The target is immunity protein 51 from Delftia. The site in question combines an acidic helix, an exposed strand with its flanking loops, and a second helix carrying a hydrophobic patch.

Target sequence: MKNMLLVSKTCDAGKIQSSPLPVGCFVVTGKGKDPGFNLAITRLLEIGCEFFATWGDYSGAEEIIDDLILDAGDMDSVTISLNESLEDAVEFFAHGAFPGLNCVRFVLLICQDAPESLMLKAISLFEKELNL

The starting design, an 88-residue minibinder: LEDLKAEARRRAARILDARLGRFPELREHLFQRFLTQLGWIENFALSRFKGERERLERFLVYAGEELDSLARMADKVRERAEAAEAAA

In silico complex, binder last:
């Protein structure tokens, strides 16, 4: 059985389809609040995302996700802000978000103002950690 | 690390008692959510850092950040619960 990686920018998150697998989301932020961020996170909550990690320059992302969790009435979803290297943050999330599970749908959510090089690096790191 | 986990739990309980004492079901839900987050932090610290001192230091940093987030979330939960009472 095999983990899955879905890469989405915030503007495309509305197209993410439901999945019977547990869902976790790793968010790469840019320097400011992404105008599509709230809708993207709301969509991930609608499809049952249980774990969010944020990484990047925008320090307000976790608080926004927590607010959206409250709005949805789904206080079972949890968040963490990761302040390590991107390499360490991805390794942690890929292996630690759902310990003991062998088939998880990971969503790599890229905010629109995050550098393309960070997106490509994050994809490569997730592919490595998930053996894809 | 067990002493630091116990202290983080005590601090979380104090935060939630102070902010959500009037709403015990919400208090308990946020406490259990915090324990889940603390479990993530413990697993991260154990898996990523080689020395015991570094593991404890990183645990404290992340646990402290999540206690701050818990306080903010508890305030928002209290405000929403109080608004719902007023509207009833």

The binder's helix 2 runs from target M75 across the strand to F92. Its helix 3 meets target L82 to E84 and follows the acidic helix from E62 to D71. All structures and outcomes here are computed, with nothing measured in a lab. Each variant builds on the best design so far, and changes are always to the binder.

What does I41D do, putting an acid in place of a helix 2 isoleucine that only grazes target I80? Predicted affinity falls sharply, and the binder no longer has a reliable modelled position on the target. A charge is probably costly to bury in these hydrophobic surroundings.

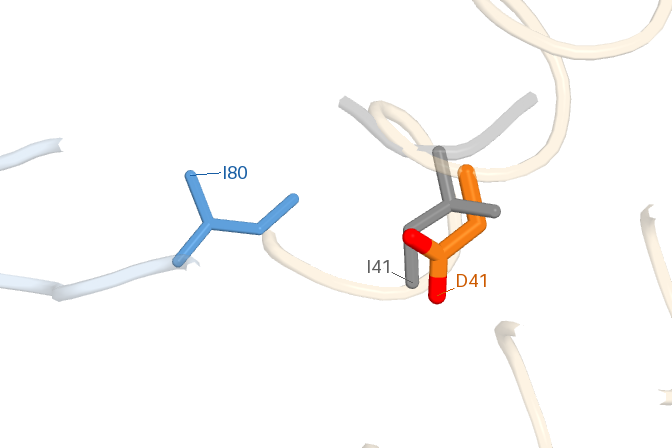
I41D beside target I80, with the old side chain in gray, the new one in orange and the target residue in blue. Dashes in these pictures mark polar contacts in a single prediction; the text counts only contacts that most of the models share.

On helix 3, binder E66 sits close to another acid, target E62, so what comes of reversing its charge with E66R? The modelled interaction stays about the same. The arginine forms a salt bridge with E62 and rests against target I80, but these contacts bring no net benefit, and the starting design stays.

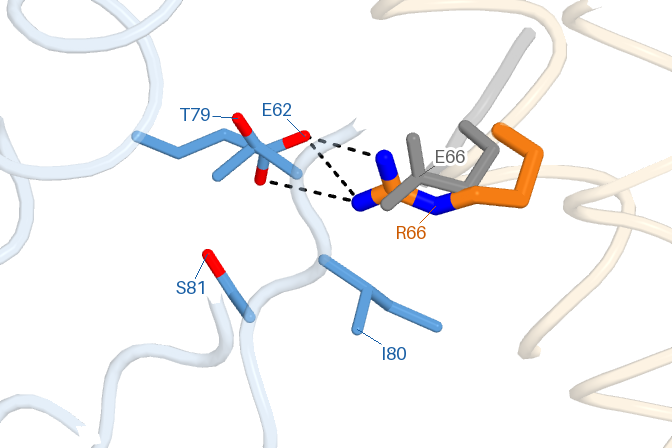
E66R with target E62, T79, I80 and S81.

And if E66S swaps that same glutamate near target E62 for a small, neutral residue? The predicted gain is large, and this becomes the best design so far. The serine just brushes target I80, while the binder shifts and its W40 reaches target P99. Since arginine also removes the repulsion, serine's small size probably matters too, perhaps by letting the helices settle differently.

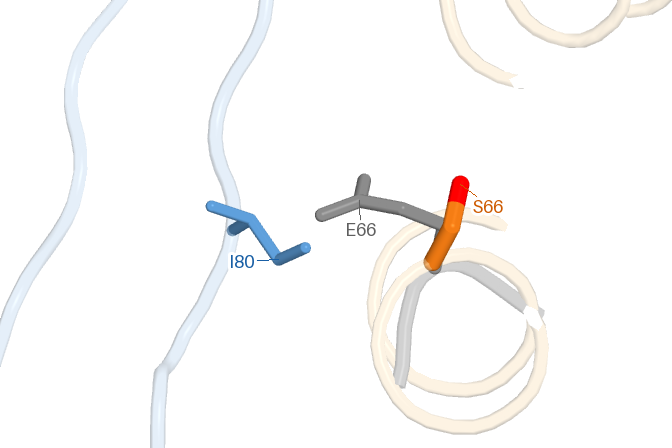
E66S near target I80, with the old binder laid onto the new pose.

Binder I41 now touches target F92, while F44 lies against target E91, F92, H95 and G96. How does I41W+F44W fare? It is a far poorer predicted binder. W41 adds target F51, and W44 loses E91. Two tryptophans may crowd the patch, though neither can be blamed individually.

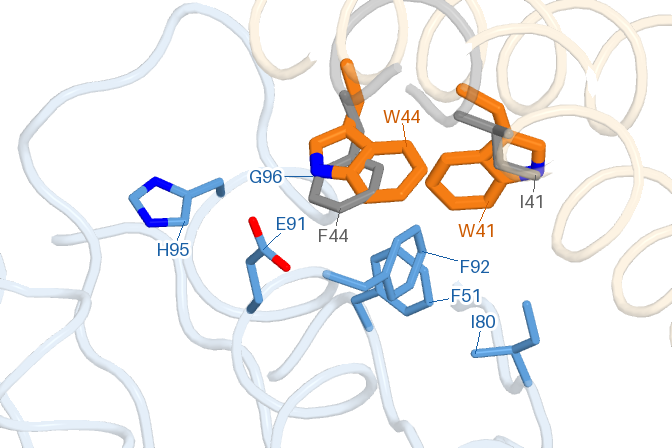
I41W+F44W among target F51, I80, E91, F92, H95 and G96.

What about E65L+S69K? Binder E65 lies along target I80 and L82 and hydrogen bonds to N83, while S69 hydrogen bonds to target E62. The modelled interaction gets much weaker. K69 makes salt bridges with target E62 and D66, but the binder shifts and L65 is left barely reaching N83. Losing the hold on the strand may outweigh the new charge pairs, although the two effects cannot be separated.

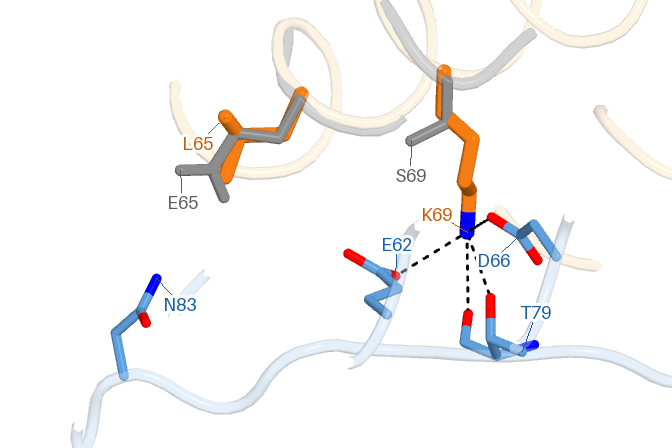
E65L+S69K with target E62, D66, T79 and N83, the old binder laid onto the new pose.

Neither S47 nor L56 of the binder keeps steady contact with the target, so what happens with S47E+L56R? Predicted affinity rises, and both changes are carried forward. The new residues make no lasting target contact either. The contacts therefore leave the gain unexplained, and either change or both could be responsible.

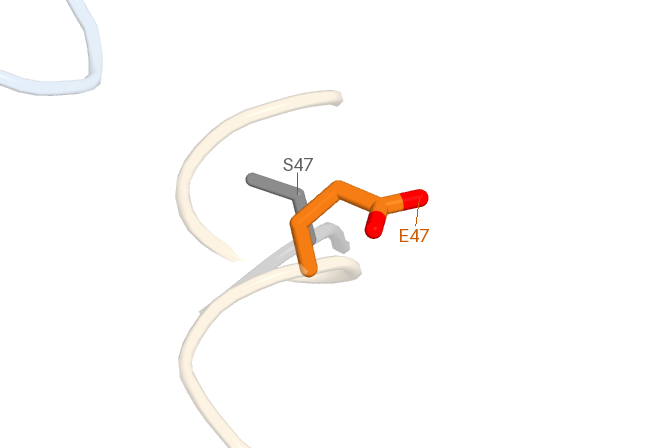
S47E, with no target residue close enough to draw.

Binder R72 forms a salt bridge with target E62 and leans on E63. What is the effect of R72H? Predicted affinity hardly moves, so arginine stays. The histidine hydrogen bonds to E62, which may stand in for the charge pair.

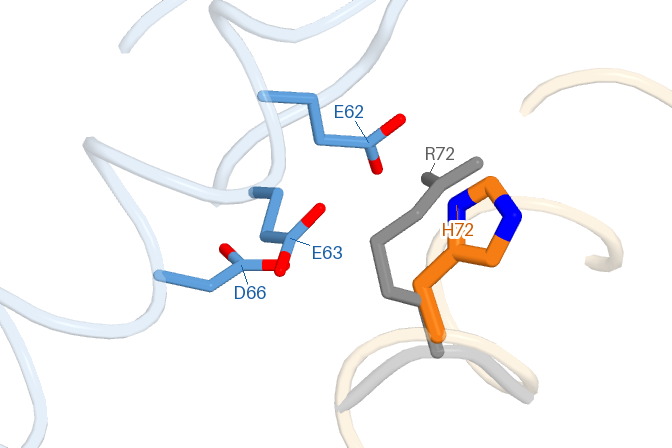
R72H facing target E62, E63 and D66.

How does M73I compare, replacing a flexible methionine that lies against target D66 and L70? It is about as good a predicted binder, and is not kept. The branched isoleucine touches the same residues, so it probably does much the same job.

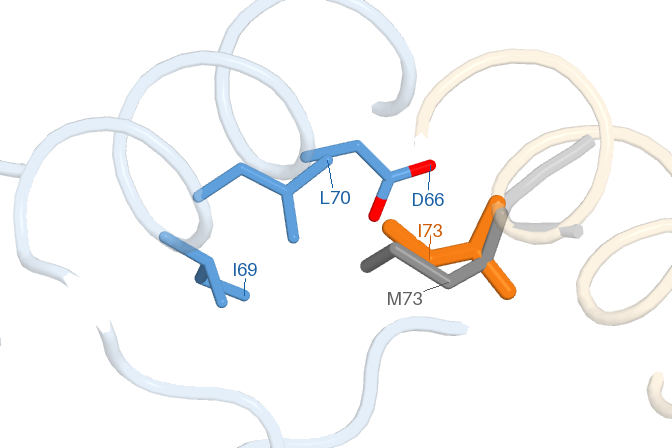
M73I beside target D66, I69 and L70.

What if E65F puts an aromatic ring where glutamate contacts target I80, L82 and N83, close to the acidic E84? The change is computed to be roughly neutral, and glutamate remains. Phenylalanine lies against all of these residues, and binder R58 gains a salt bridge with E84. The added contact may offset the lost hydrogen bonds to N83.

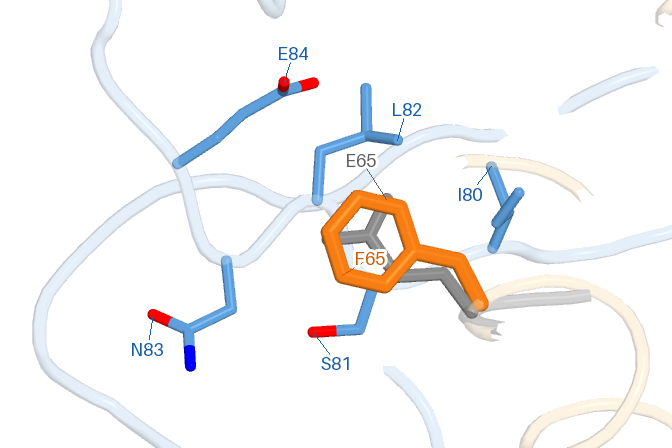
E65F along target I80 to E84.

A helical turn away, binder V61 only skims target E84. Where does V61Y lead? To a predicted loss. The tyrosine hydrogen bonds to E84 and the nearby target backbone, but binder R58 and Y62 lose contacts with target D88, and E65 comes off target L82. The large ring seems to make its contacts at its neighbors' expense.

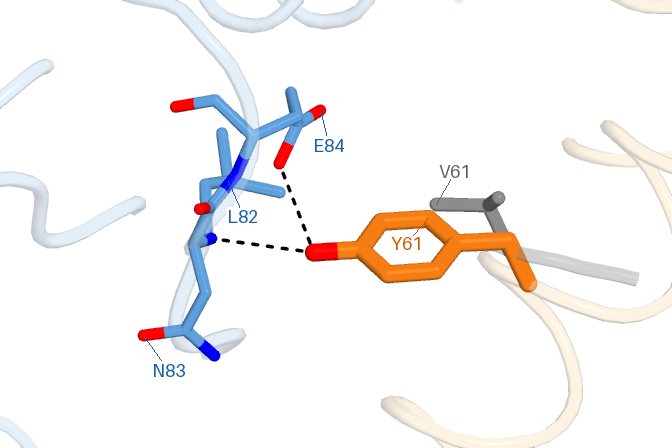
V61Y next to target L82, N83 and E84.

Back at the methionine resting on target D66 and L70, what does M73F bring? The modelled interaction gets stronger, giving a new best design so far. Phenylalanine keeps those contacts and also reaches target I69. Its broad ring probably covers the hydrophobic part of this acidic helix better than methionine or isoleucine can.

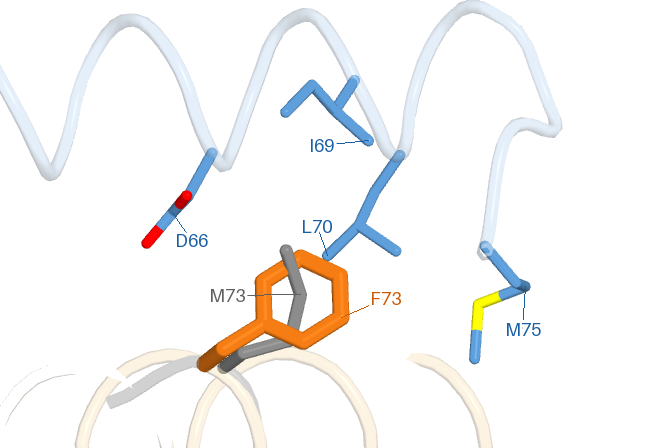
M73F with target D66, I69, L70 and M75.

Nearby, binder V77 touches target L70 and M75. How does the longer side chain of V77L do? Predicted affinity is essentially unchanged, and valine stays. Leucine keeps M75 but gives up L70, suggesting some latitude in how this spot is filled.

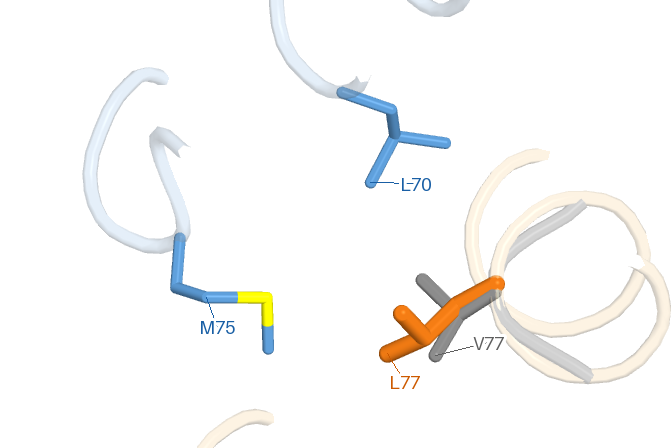
V77L beside target L70 and M75.

What follows from E65R, a charge reversal at the glutamate that lies on target I80 and L82, bonds to N83 and sits near E84? It is computed to be unfavorable. Arginine pairs with E84, yet loses L82 and the hydrogen bond to the N83 backbone, while binder H29 and L30 lose contacts with target M75. Glutamate and phenylalanine both cover L82, so that contact may matter more than charge.

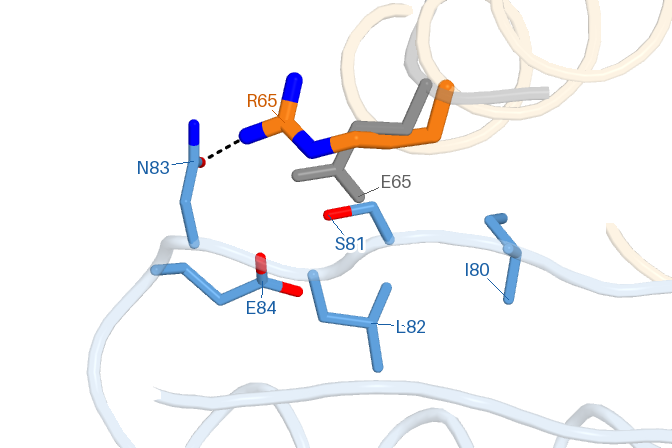
E65R along target I80 to E84.

On helix 2, binder N43 rests against target P99. Does N43R alter anything? The modelled interaction is about as strong as before, and the change is dropped. Arginine touches the same proline and finds no acidic partner, which may be why it adds nothing.

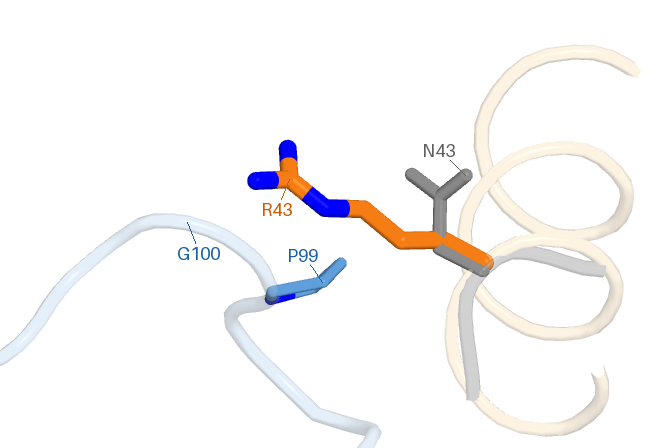
N43R near target P99 and G100.

What happens when W40V shrinks the tryptophan lying on target A97 and P99? There is no clear predicted gain or loss, so tryptophan is retained. Valine still reaches both residues, which suggests that much of the large ring is dispensable in this arrangement.

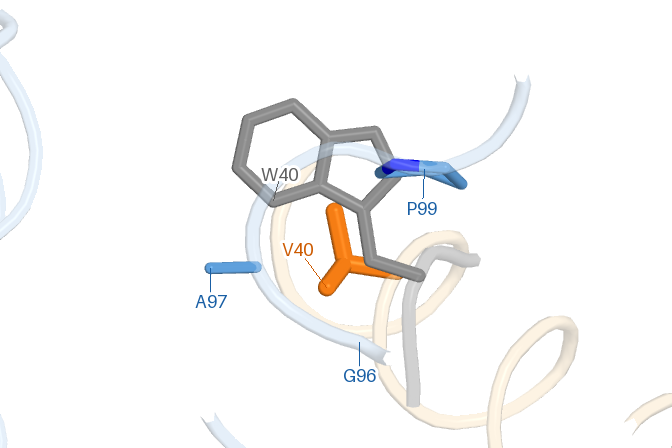
W40V with target G96, A97 and P99.

Binder R58 holds a salt bridge with target D88, so how does R58N turn out? Predicted affinity stays level, and the change is not adopted. Asparagine has no steady target contact. The bridge may be worth little because water competes for both charges.

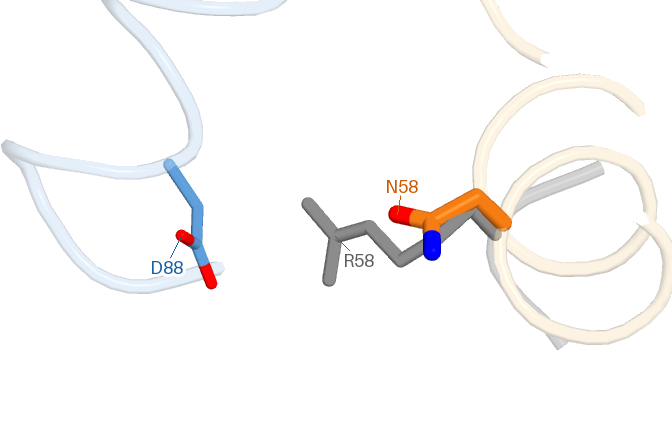
R58N opposite target D88.

What does E65Q+S66P do to the glutamate on target I80, L82 and N83 and the serine that brushes I80? Predicted affinity falls steeply. Both new residues touch I80, but Q65 loses L82 and N83. Proline lacks the backbone NH that holds a helix together and may distort helix 3, though this variant cannot isolate its share of the loss.

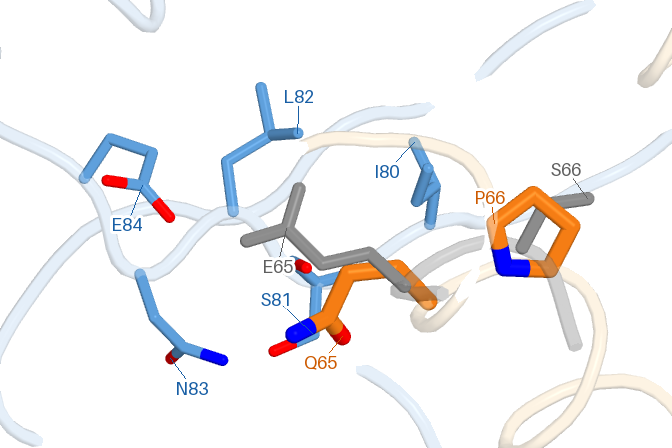
E65Q+S66P along target I80 to E84.

And F44G, which removes the side chain lying across target E91, F92, H95 and G96? The variant is a comparable predicted binder, and phenylalanine stays. Glycine makes only glancing contact with target H95, G96 and P99, but binder A45 now meets F92 and W40 reaches target F51. These neighbors may make up for the missing ring.

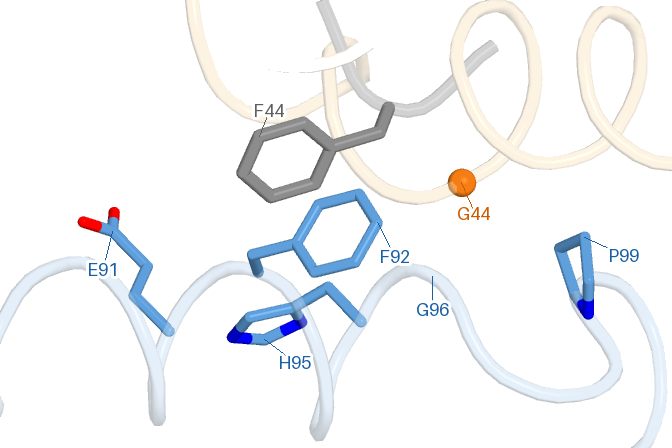
F44G with target E91, F92, H95, G96 and P99.

Binder K76 lies against target D66 and forms salt bridges with E63 and D67. What is the result of K76Y? The predicted loss is large. Tyrosine still touches E63 and D66, but both bridges are gone. This cluster of acids probably needs a positive partner, which a neutral ring cannot supply.

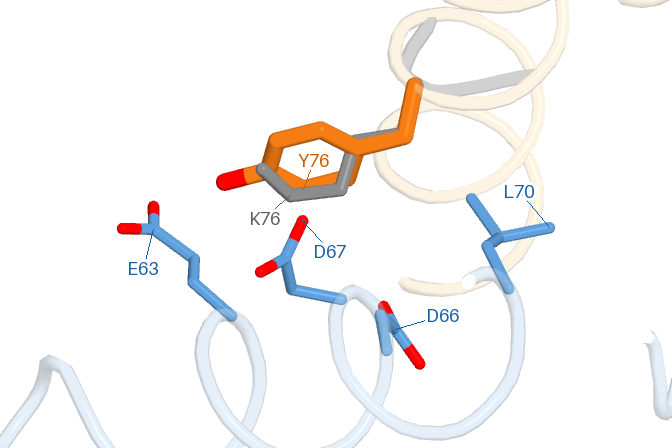
K76Y facing target E63, D66, D67 and L70.

The best design overall carries S47E+L56R+E66S+M73F and is a far better predicted binder than the start, with a confidently modelled interface.

Its sequence: LEDLKAEARRRAARILDARLGRFPELREHLFQRFLTQLGWIENFALERFKGERERRERFLVYAGESLDSLARFADKVRERAEAAEAAA

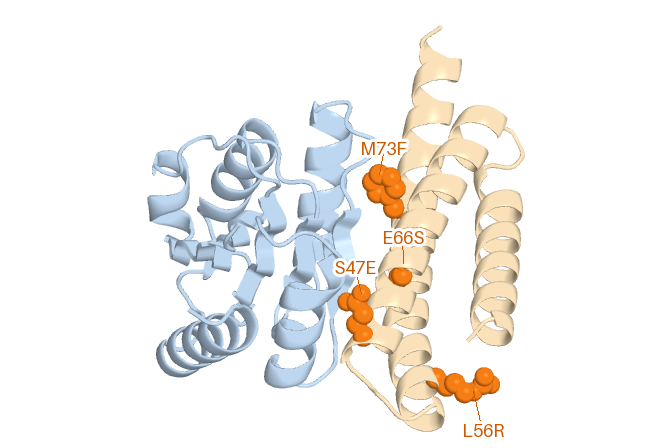
The whole final complex, with the target in pale blue, the binder in pale orange and the side chains that differ from the start as orange spheres.

So what does this target want from a binder? Along its acidic helix, the predictions favor a positive residue at binder position 76, paired with target E63 and D67, and an aromatic ring at 73, covering target I69 and L70. Beside the strand, they favor a small serine at 66 over glutamate or arginine, and a residue at 65 that stays on target I80 and L82, as glutamate and phenylalanine do. They also favor keeping the binder's hydrophobic I41 against target F92, and the pair E47 and R56, for reasons the contacts do not reveal.

Binder H29, L30 and R33 hold the target loop around M75, Y62 spans target L82 and F92, and R48 and R80 add salt bridges, though none of these is varied here. Binder positions 40, 43, 44, 58, 72 and 77 each accept the single change tried with little predicted effect.

The predictions argue against an acid at 41, tryptophans at both 41 and 44, tyrosine at 61 or 76, arginine at 65, and the pairs E65L+S69K and E65Q+S66P. Several of those variants make new salt bridges or hydrogen bonds and still lose predicted affinity, so a new contact has to be weighed against whatever it displaces.